Tuning a minibinder against a Thermincola DUF4911 protein

The target is a DUF4911 domain-containing protein from Thermincola, or possibly one domain of it: MGRRYKGKFCNRIQPDMLGTGEVYYEVRVDTDKINFFTKILEAHERLAFVVQVDPARGTLGMLSTKSQEHELMQVLQSLPLKIEIL

The starting design is a 91-residue helical minibinder: QSEDEVLRAFMRANRIVNEISEDPVFSRTSDPRVARAIKRVRRRIREIRNYRGDLDRAYRELKRAIRDLLKYIKGYDPELVEELRKIAYAQ

Here is the predicted structure of the unmutated complex.
């Protein structure tokens, strides 16, 4: 899927772009929940920084850190949403 | 400026700002100037996520926000400060 979808800044993160202590996750949620999910992540921006969103597919890429990734996963698990880690 | 270069800068800035925010030294001192400067950096990071404005402007505004933050953290961890300087003064 190299380029994927339209937009000026639509490229997915590549592994060689990650710095020490950084991790990347792509997730999927129901398309009618994507805006709610994004707002939740904004409230937790120390845990996850959203780098791209595909509202039509309900997917988004997010950055976290090795030190925070466990807490991020606990938060995602606690949400009343179906979240698929891709 | 390539999209990759801008993305890398935002990725580094996001990590460093989060590390500063979680450092007990800064959270215990509660310096509002550092907190406001961090909030401004985070706002610029959010702008690229939302695909607002052009990429070159977003990059310039991120660098400006980091330069403002650097004024208040001169005595902080020199390695993190140097990483921020590399972003703020990139061409």
């Amino acid at each position: 899927m190299g380029r994927r979808y339209k937009g000026k800044f639509c490229n997915r993160i590549q592994p060689d772009m990650l710095g020490t202590g950084e991790v990347y996750y792509e997730v999927r949620v129901d398309t009618d929940k994507i805006n709610f999910f994004t707002k939740i992540l904004e409230a937790h921006e120390r845990l996850a920084f959203v780098v791209q969103v595909d509202p039509a597919r309900g997917t988004l890429g997010m950055l976290s850190t090795k030190s925070q990734e466990h807490e991020l996963m606990q938060v995602l698990q606690s949400l009343p949403l179906k979240i698929e880690i891709l | 400026q390539s999209e990759d270069e801008v993305l890398r800068a935002f990725m580094r800035a996001n990590r460093i700002v989060n590390e500063i925010s979680e450092d007990p030294v800064f959270s215990r001192t509660s310096d509002p100037r550092v907190a406001r400067a961090i909030k401004r950096v985070r706002r610029r990071i959010r702008e690229i996520r939302n695909y607002r404005g052009d990429l070159d402007r977003a990059y310039r505004e991120l660098k400006r926000a980091i330069r403002d933050l650097l004024k208040y953290i001169k005595g902080y961890d020199p390695e993190l400060v140097e990483e921020l300087r590399k972003i703020a003064y990139a061409q």

The site on the target combines the nonpolar side chains of F9, I13, M17, F49 and L63 with charged neighbors such as E22, E45 and R46. The binder meets it mainly with helices 1 and 3. Every complex described here is a computer model, and every binding outcome is a prediction rather than a measurement. Each candidate is made from the best design so far and compared with it, and substitutions always refer to the binder.

The first candidate is E3L, near the start of helix 1, where the glutamate lies against target F9. Predicted binding is sharply reduced. The model cannot place this binder reliably, so its contacts are unknown. Leucine might seem a natural partner for an aromatic ring, but this stretch of the target is also rich in lysine and arginine and may favor an acid.

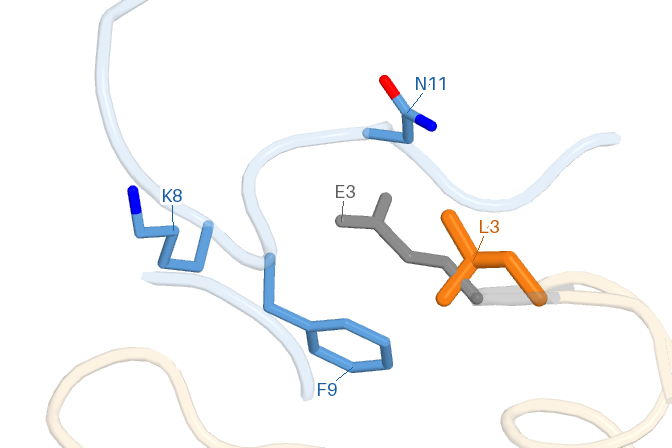
E3L overlaid on the earlier pose near target K8, F9 and N11, with the old side chain gray, the new one orange and target residues blue. Each close-up shows one of several predicted models, with close polar atoms joined by dashes; the text follows the consensus of the predictions, so the two can differ.

E3Q replaces the same glutamate beside target F9 with a neutral side chain of similar shape. It falls far behind in the prediction, again without a dependable pose. Both replacements remove the negative charge, which suggests that the charge matters, and E3 stays.

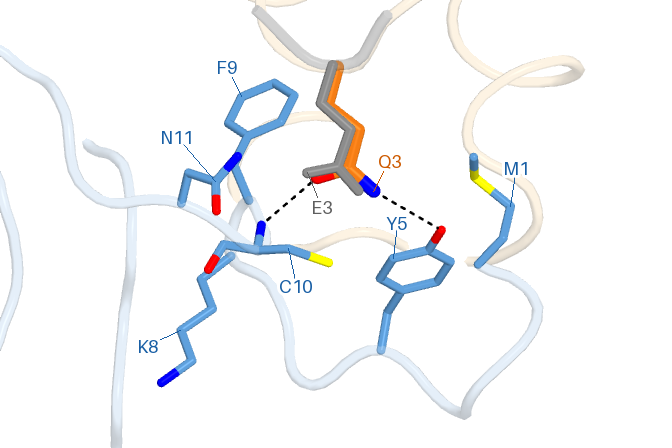
E3Q with target residues including Y5, K8, F9 and C10.

L55F alters a helix 4 leucine that also touches target F9. The modelled interaction gets weaker. Phenylalanine still reaches F9, but binder N18 no longer rests against target R46. The larger ring may shift the binder enough to loosen a distant contact.

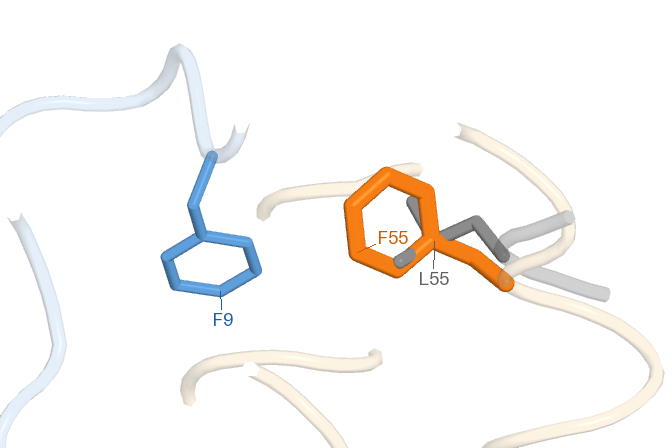
L55F beside target F9.

I45L changes a helix 3 isoleucine that sits against target F49. Predicted binding is greatly improved. Leucine keeps that contact, and binder F10 now engages target F49, V51 and L63, while binder M11 loses target L18 and binder R49 loses target V50. Moving the side chain's branch point probably lets the helices settle differently on the nonpolar strand surface. I45L is carried forward.

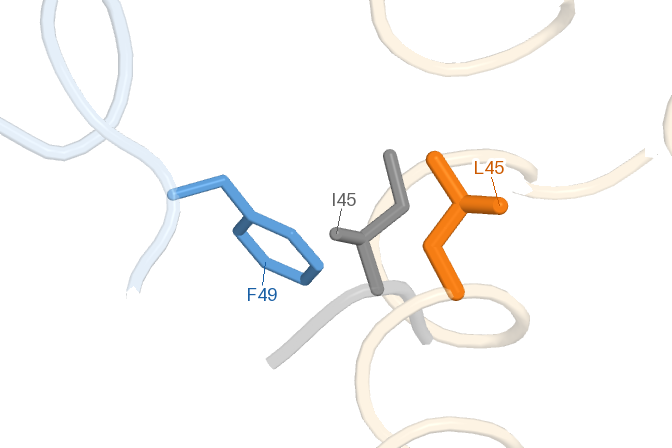
I45L beside target F49.

F10H acts on the helix 1 phenylalanine now nestled among target C10, F49, V51 and L63. The substitution is predicted to be severely damaging, and no trustworthy pose emerges. Histidine is smaller and more polar, and these greasy neighbors probably offer little to satisfy its ring nitrogens.

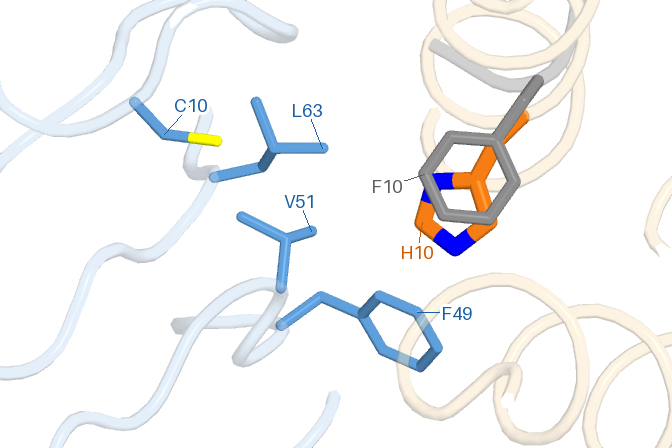
F10H among target C10, F49, V51 and L63.

R52E reverses the charge of a binder loop residue that touches target R3. This candidate comes out behind in the prediction. The glutamate finds no lasting partner, and binder N50 loses its hydrogen bond to the backbone of target Y5. Although an acid looks suited to this basic segment, arginine's reach may be more useful for holding the loop in place.

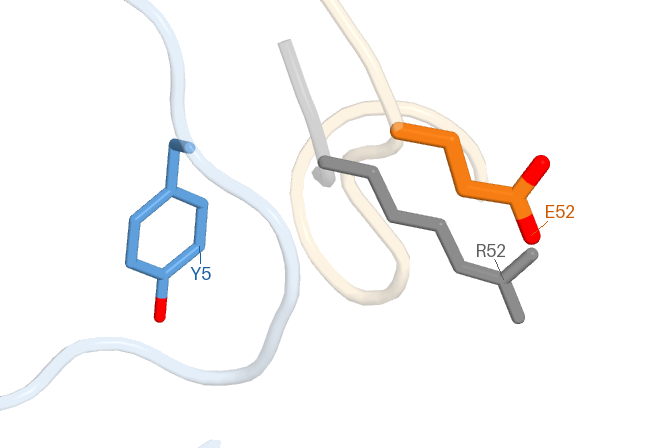
R52E near target Y5, with the earlier binder overlaid on the new pose.

L7E replaces a helix 1 leucine surrounded by target F9, R12, I13 and M17. Predicted binding drops steeply, and the binder's placement becomes uncertain. Burying a carboxylate among mostly nonpolar side chains is likely too costly, even with an arginine nearby.

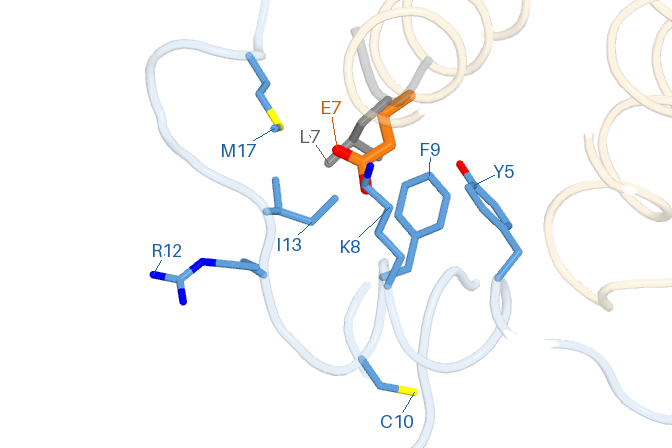
L7E with target residues including F9, R12, I13 and M17.

M11I/N50D makes two substitutions together. In helix 1, M11 touches target I13, M17 and L63, while in helix 3, N50 lies along target R4 and hydrogen-bonds to the backbone of Y5. The pair is predicted to be advantageous. I11 contacts target M17, L18, E22 and L63, D50 keeps the asparagine's interactions, and binder R8 gains a hydrogen bond to the backbone of target D16. A snugger fit at 11 or an acid facing the basic loop could each be responsible, and this candidate cannot separate them. Both are carried forward.

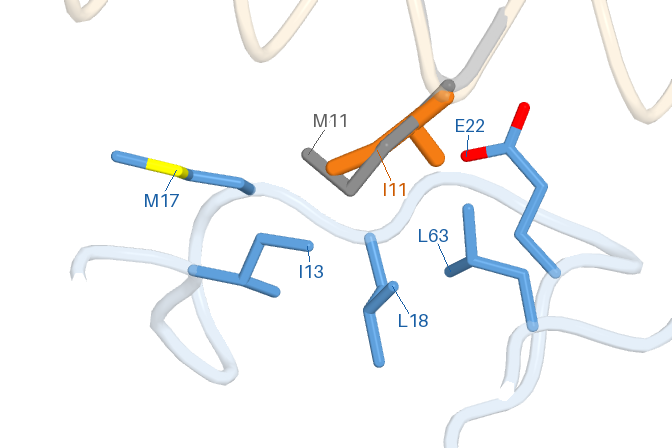
M11I with target I13, M17, L18, E22 and L63.

R15Q changes a helix 1 arginine that forms a salt bridge with target E22, hydrogen-bonds to the backbone of T20 and touches G21 and T65. The modelled interaction gets much weaker. Glutamine retains the T20 bond and still meets E22, but the salt bridge and the other contacts disappear. Binder R12 also loses its bond to the target M17 backbone. A long, positive side chain seems to anchor this whole region.

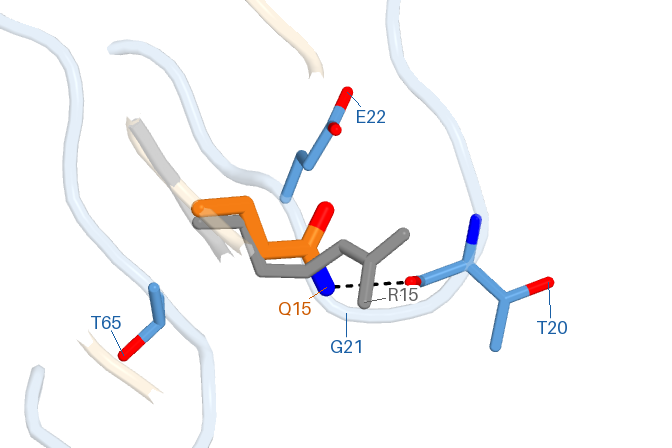
R15Q with target T20, G21, E22 and T65.

D4P replaces a helix 1 aspartate that pairs with target R12 and touches M17. Predicted binding is essentially unchanged. Proline only grazes M17, and the bond from binder R8 to target D16 is lost. These interactions may be worth little at the exposed rim, and proline is often accommodated in a helix's first turn. With no gain, D4 stays.

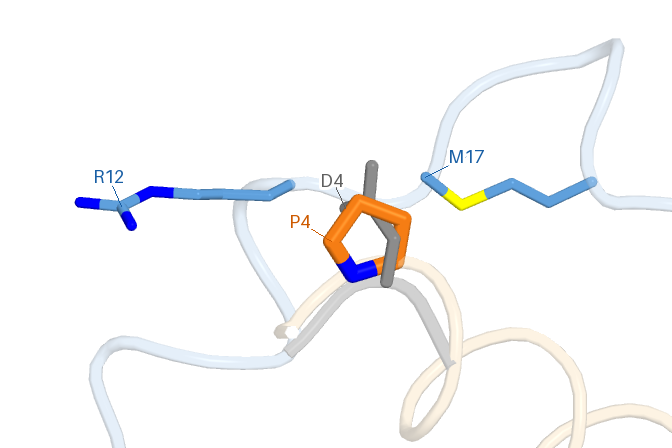
D4P near target R12 and M17.

F10W/D50S changes both the ring that contacts target C10, F49, V51 and L63 and the aspartate that engages target R4 and the backbone of Y5. It comes out far behind in the prediction. Tryptophan keeps all of those neighbors except C10, while serine loses the Y5 bond and only brushes R4. Crowding at 10, a looser hold on the loop, or both could explain the result.

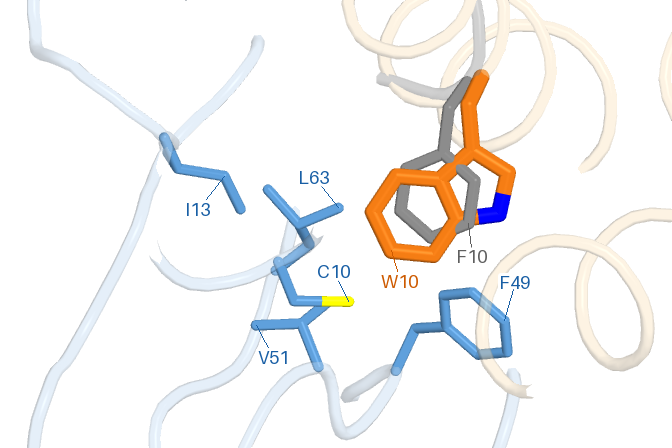
F10W with target C10, I13, F49, V51 and L63.

E47Y alters a helix 3 glutamate that has no consistent contact with the target. Predicted binding is improved. The tyrosine has no consistent contact either, so the interface does not explain the gain. An effect on the binder's own structure or overall charge is possible. E47Y joins the best design so far.

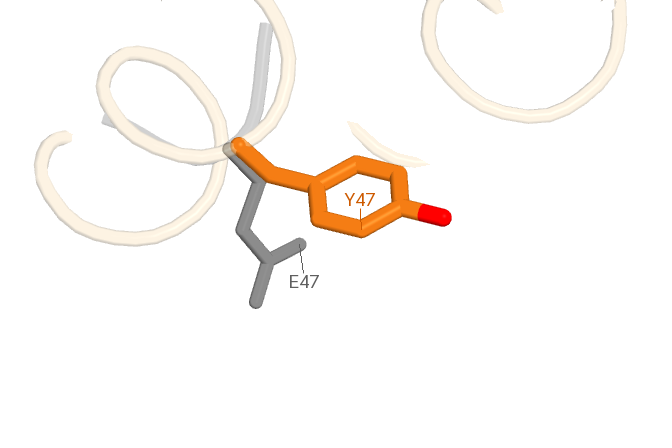
E47Y, with no target residue close enough to be drawn.

D50N restores the original asparagine. At this stage the aspartate touches target R4, hydrogen-bonds to the Y5 backbone and makes a backbone-to-backbone bond with G7. The reversal reduces predicted binding, and only the R4 contact remains. Asparagine did bond to Y5 in an earlier design, so aspartate's advantage may lie in its charge steadying the basic loop. This supports a contribution from N50D to the earlier paired gain, while leaving the share of M11I unknown.

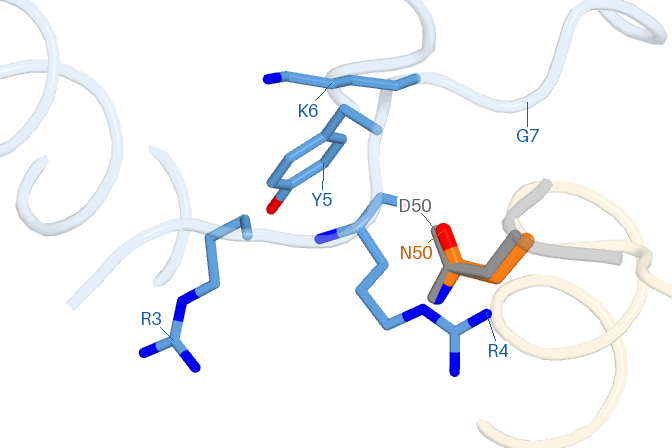
D50N beside target R3, R4, Y5, K6 and G7.

I11V/R42W combines a substitution at the isoleucine touching target I13, M17, L18, E22 and L63 with one at a helix 3 arginine that only skims target E45 and R46. The combination is predicted to be highly damaging. Valine loses M17 and L18, tryptophan reaches target F49, and binder R52 loses contact with target K6. Valine may be too short, or tryptophan may disturb the fit around F49, but neither is tested alone.

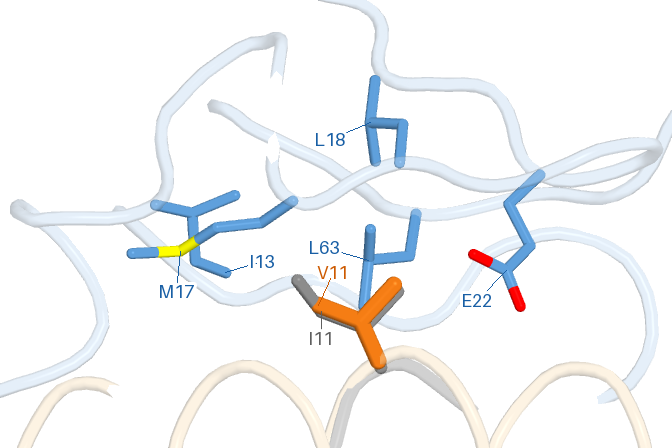
I11V with target I13, M17, L18, E22 and L63.

I11A trims that same isoleucine, with its contacts from target I13 to L63, down to a methyl group. The modelled interaction gets weaker. Alanine keeps only E22 and L63, and binder D50 lets go of target R4 and Y5. The likely cause is unfilled nonpolar space. Since this deeper cut costs less than I11V/R42W, the tryptophan may have added to that pair's loss.

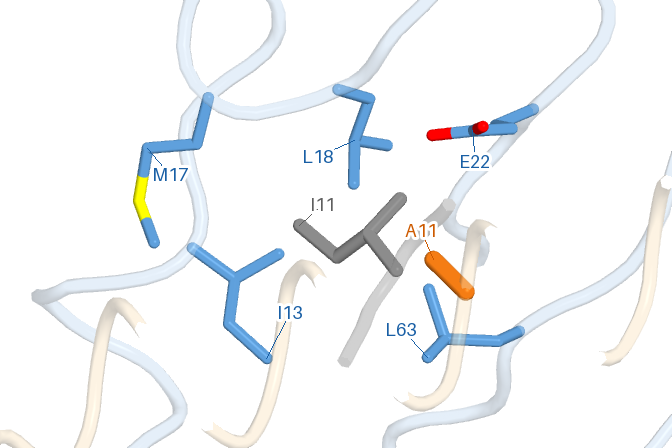
I11A with target I13, M17, L18, E22 and L63.

L7M puts a longer, more flexible side chain in place of the leucine between target F9, R12, I13 and M17. It comes out behind in the prediction. Methionine keeps these neighbors and adds C10, but binder I11 loses target I13. Leucine's compact shape probably fits better alongside I11, so an added contact need not mean a better interface.

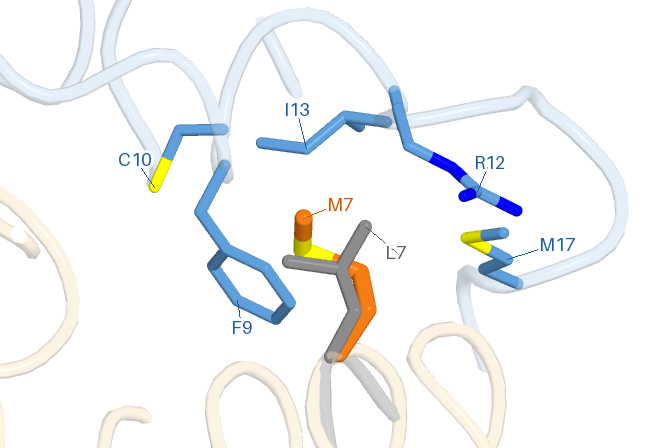
L7M with target F9, C10, R12, I13 and M17.

The best design overall carries M11I/I45L/E47Y/N50D. It comes out far ahead of the start in the prediction, and its interface is modelled with confidence: QSEDEVLRAFIRANRIVNEISEDPVFSRTSDPRVARAIKRVRRRLRYIRDYRGDLDRAYRELKRAIRDLLKYIKGYDPELVEELRKIAYAQ

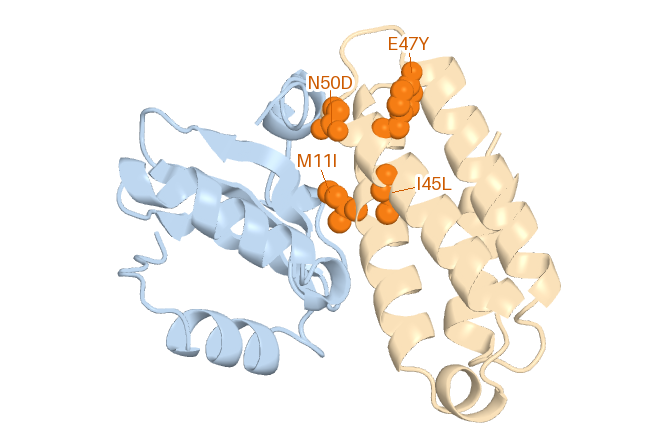
The final complex, with the target pale blue, the binder pale orange and the side chains that differ from the start as orange spheres.

For this target, the predictions favor a closely fitted nonpolar center. On the binder, that means leucine at 7 and 55 around target F9, phenylalanine at 10 against target F49, V51 and L63, leucine at 45 against target F49, and a side chain of isoleucine's bulk at 11, near target M17 and L18. They disfavor polar groups at 7 or 10, shrinking 11, and swapping the leucine at 7 for methionine or at 55 for phenylalanine.

Around that center, the predictions favor keeping binder R15 for target E22, binder E3 near target F9 and R12, and binder D50 and R52 along the target's N-terminal loop. Removing or reversing these charges is best avoided. Position 4 tolerates proline, and tyrosine is preferred to glutamate at 47 for reasons the contacts do not reveal.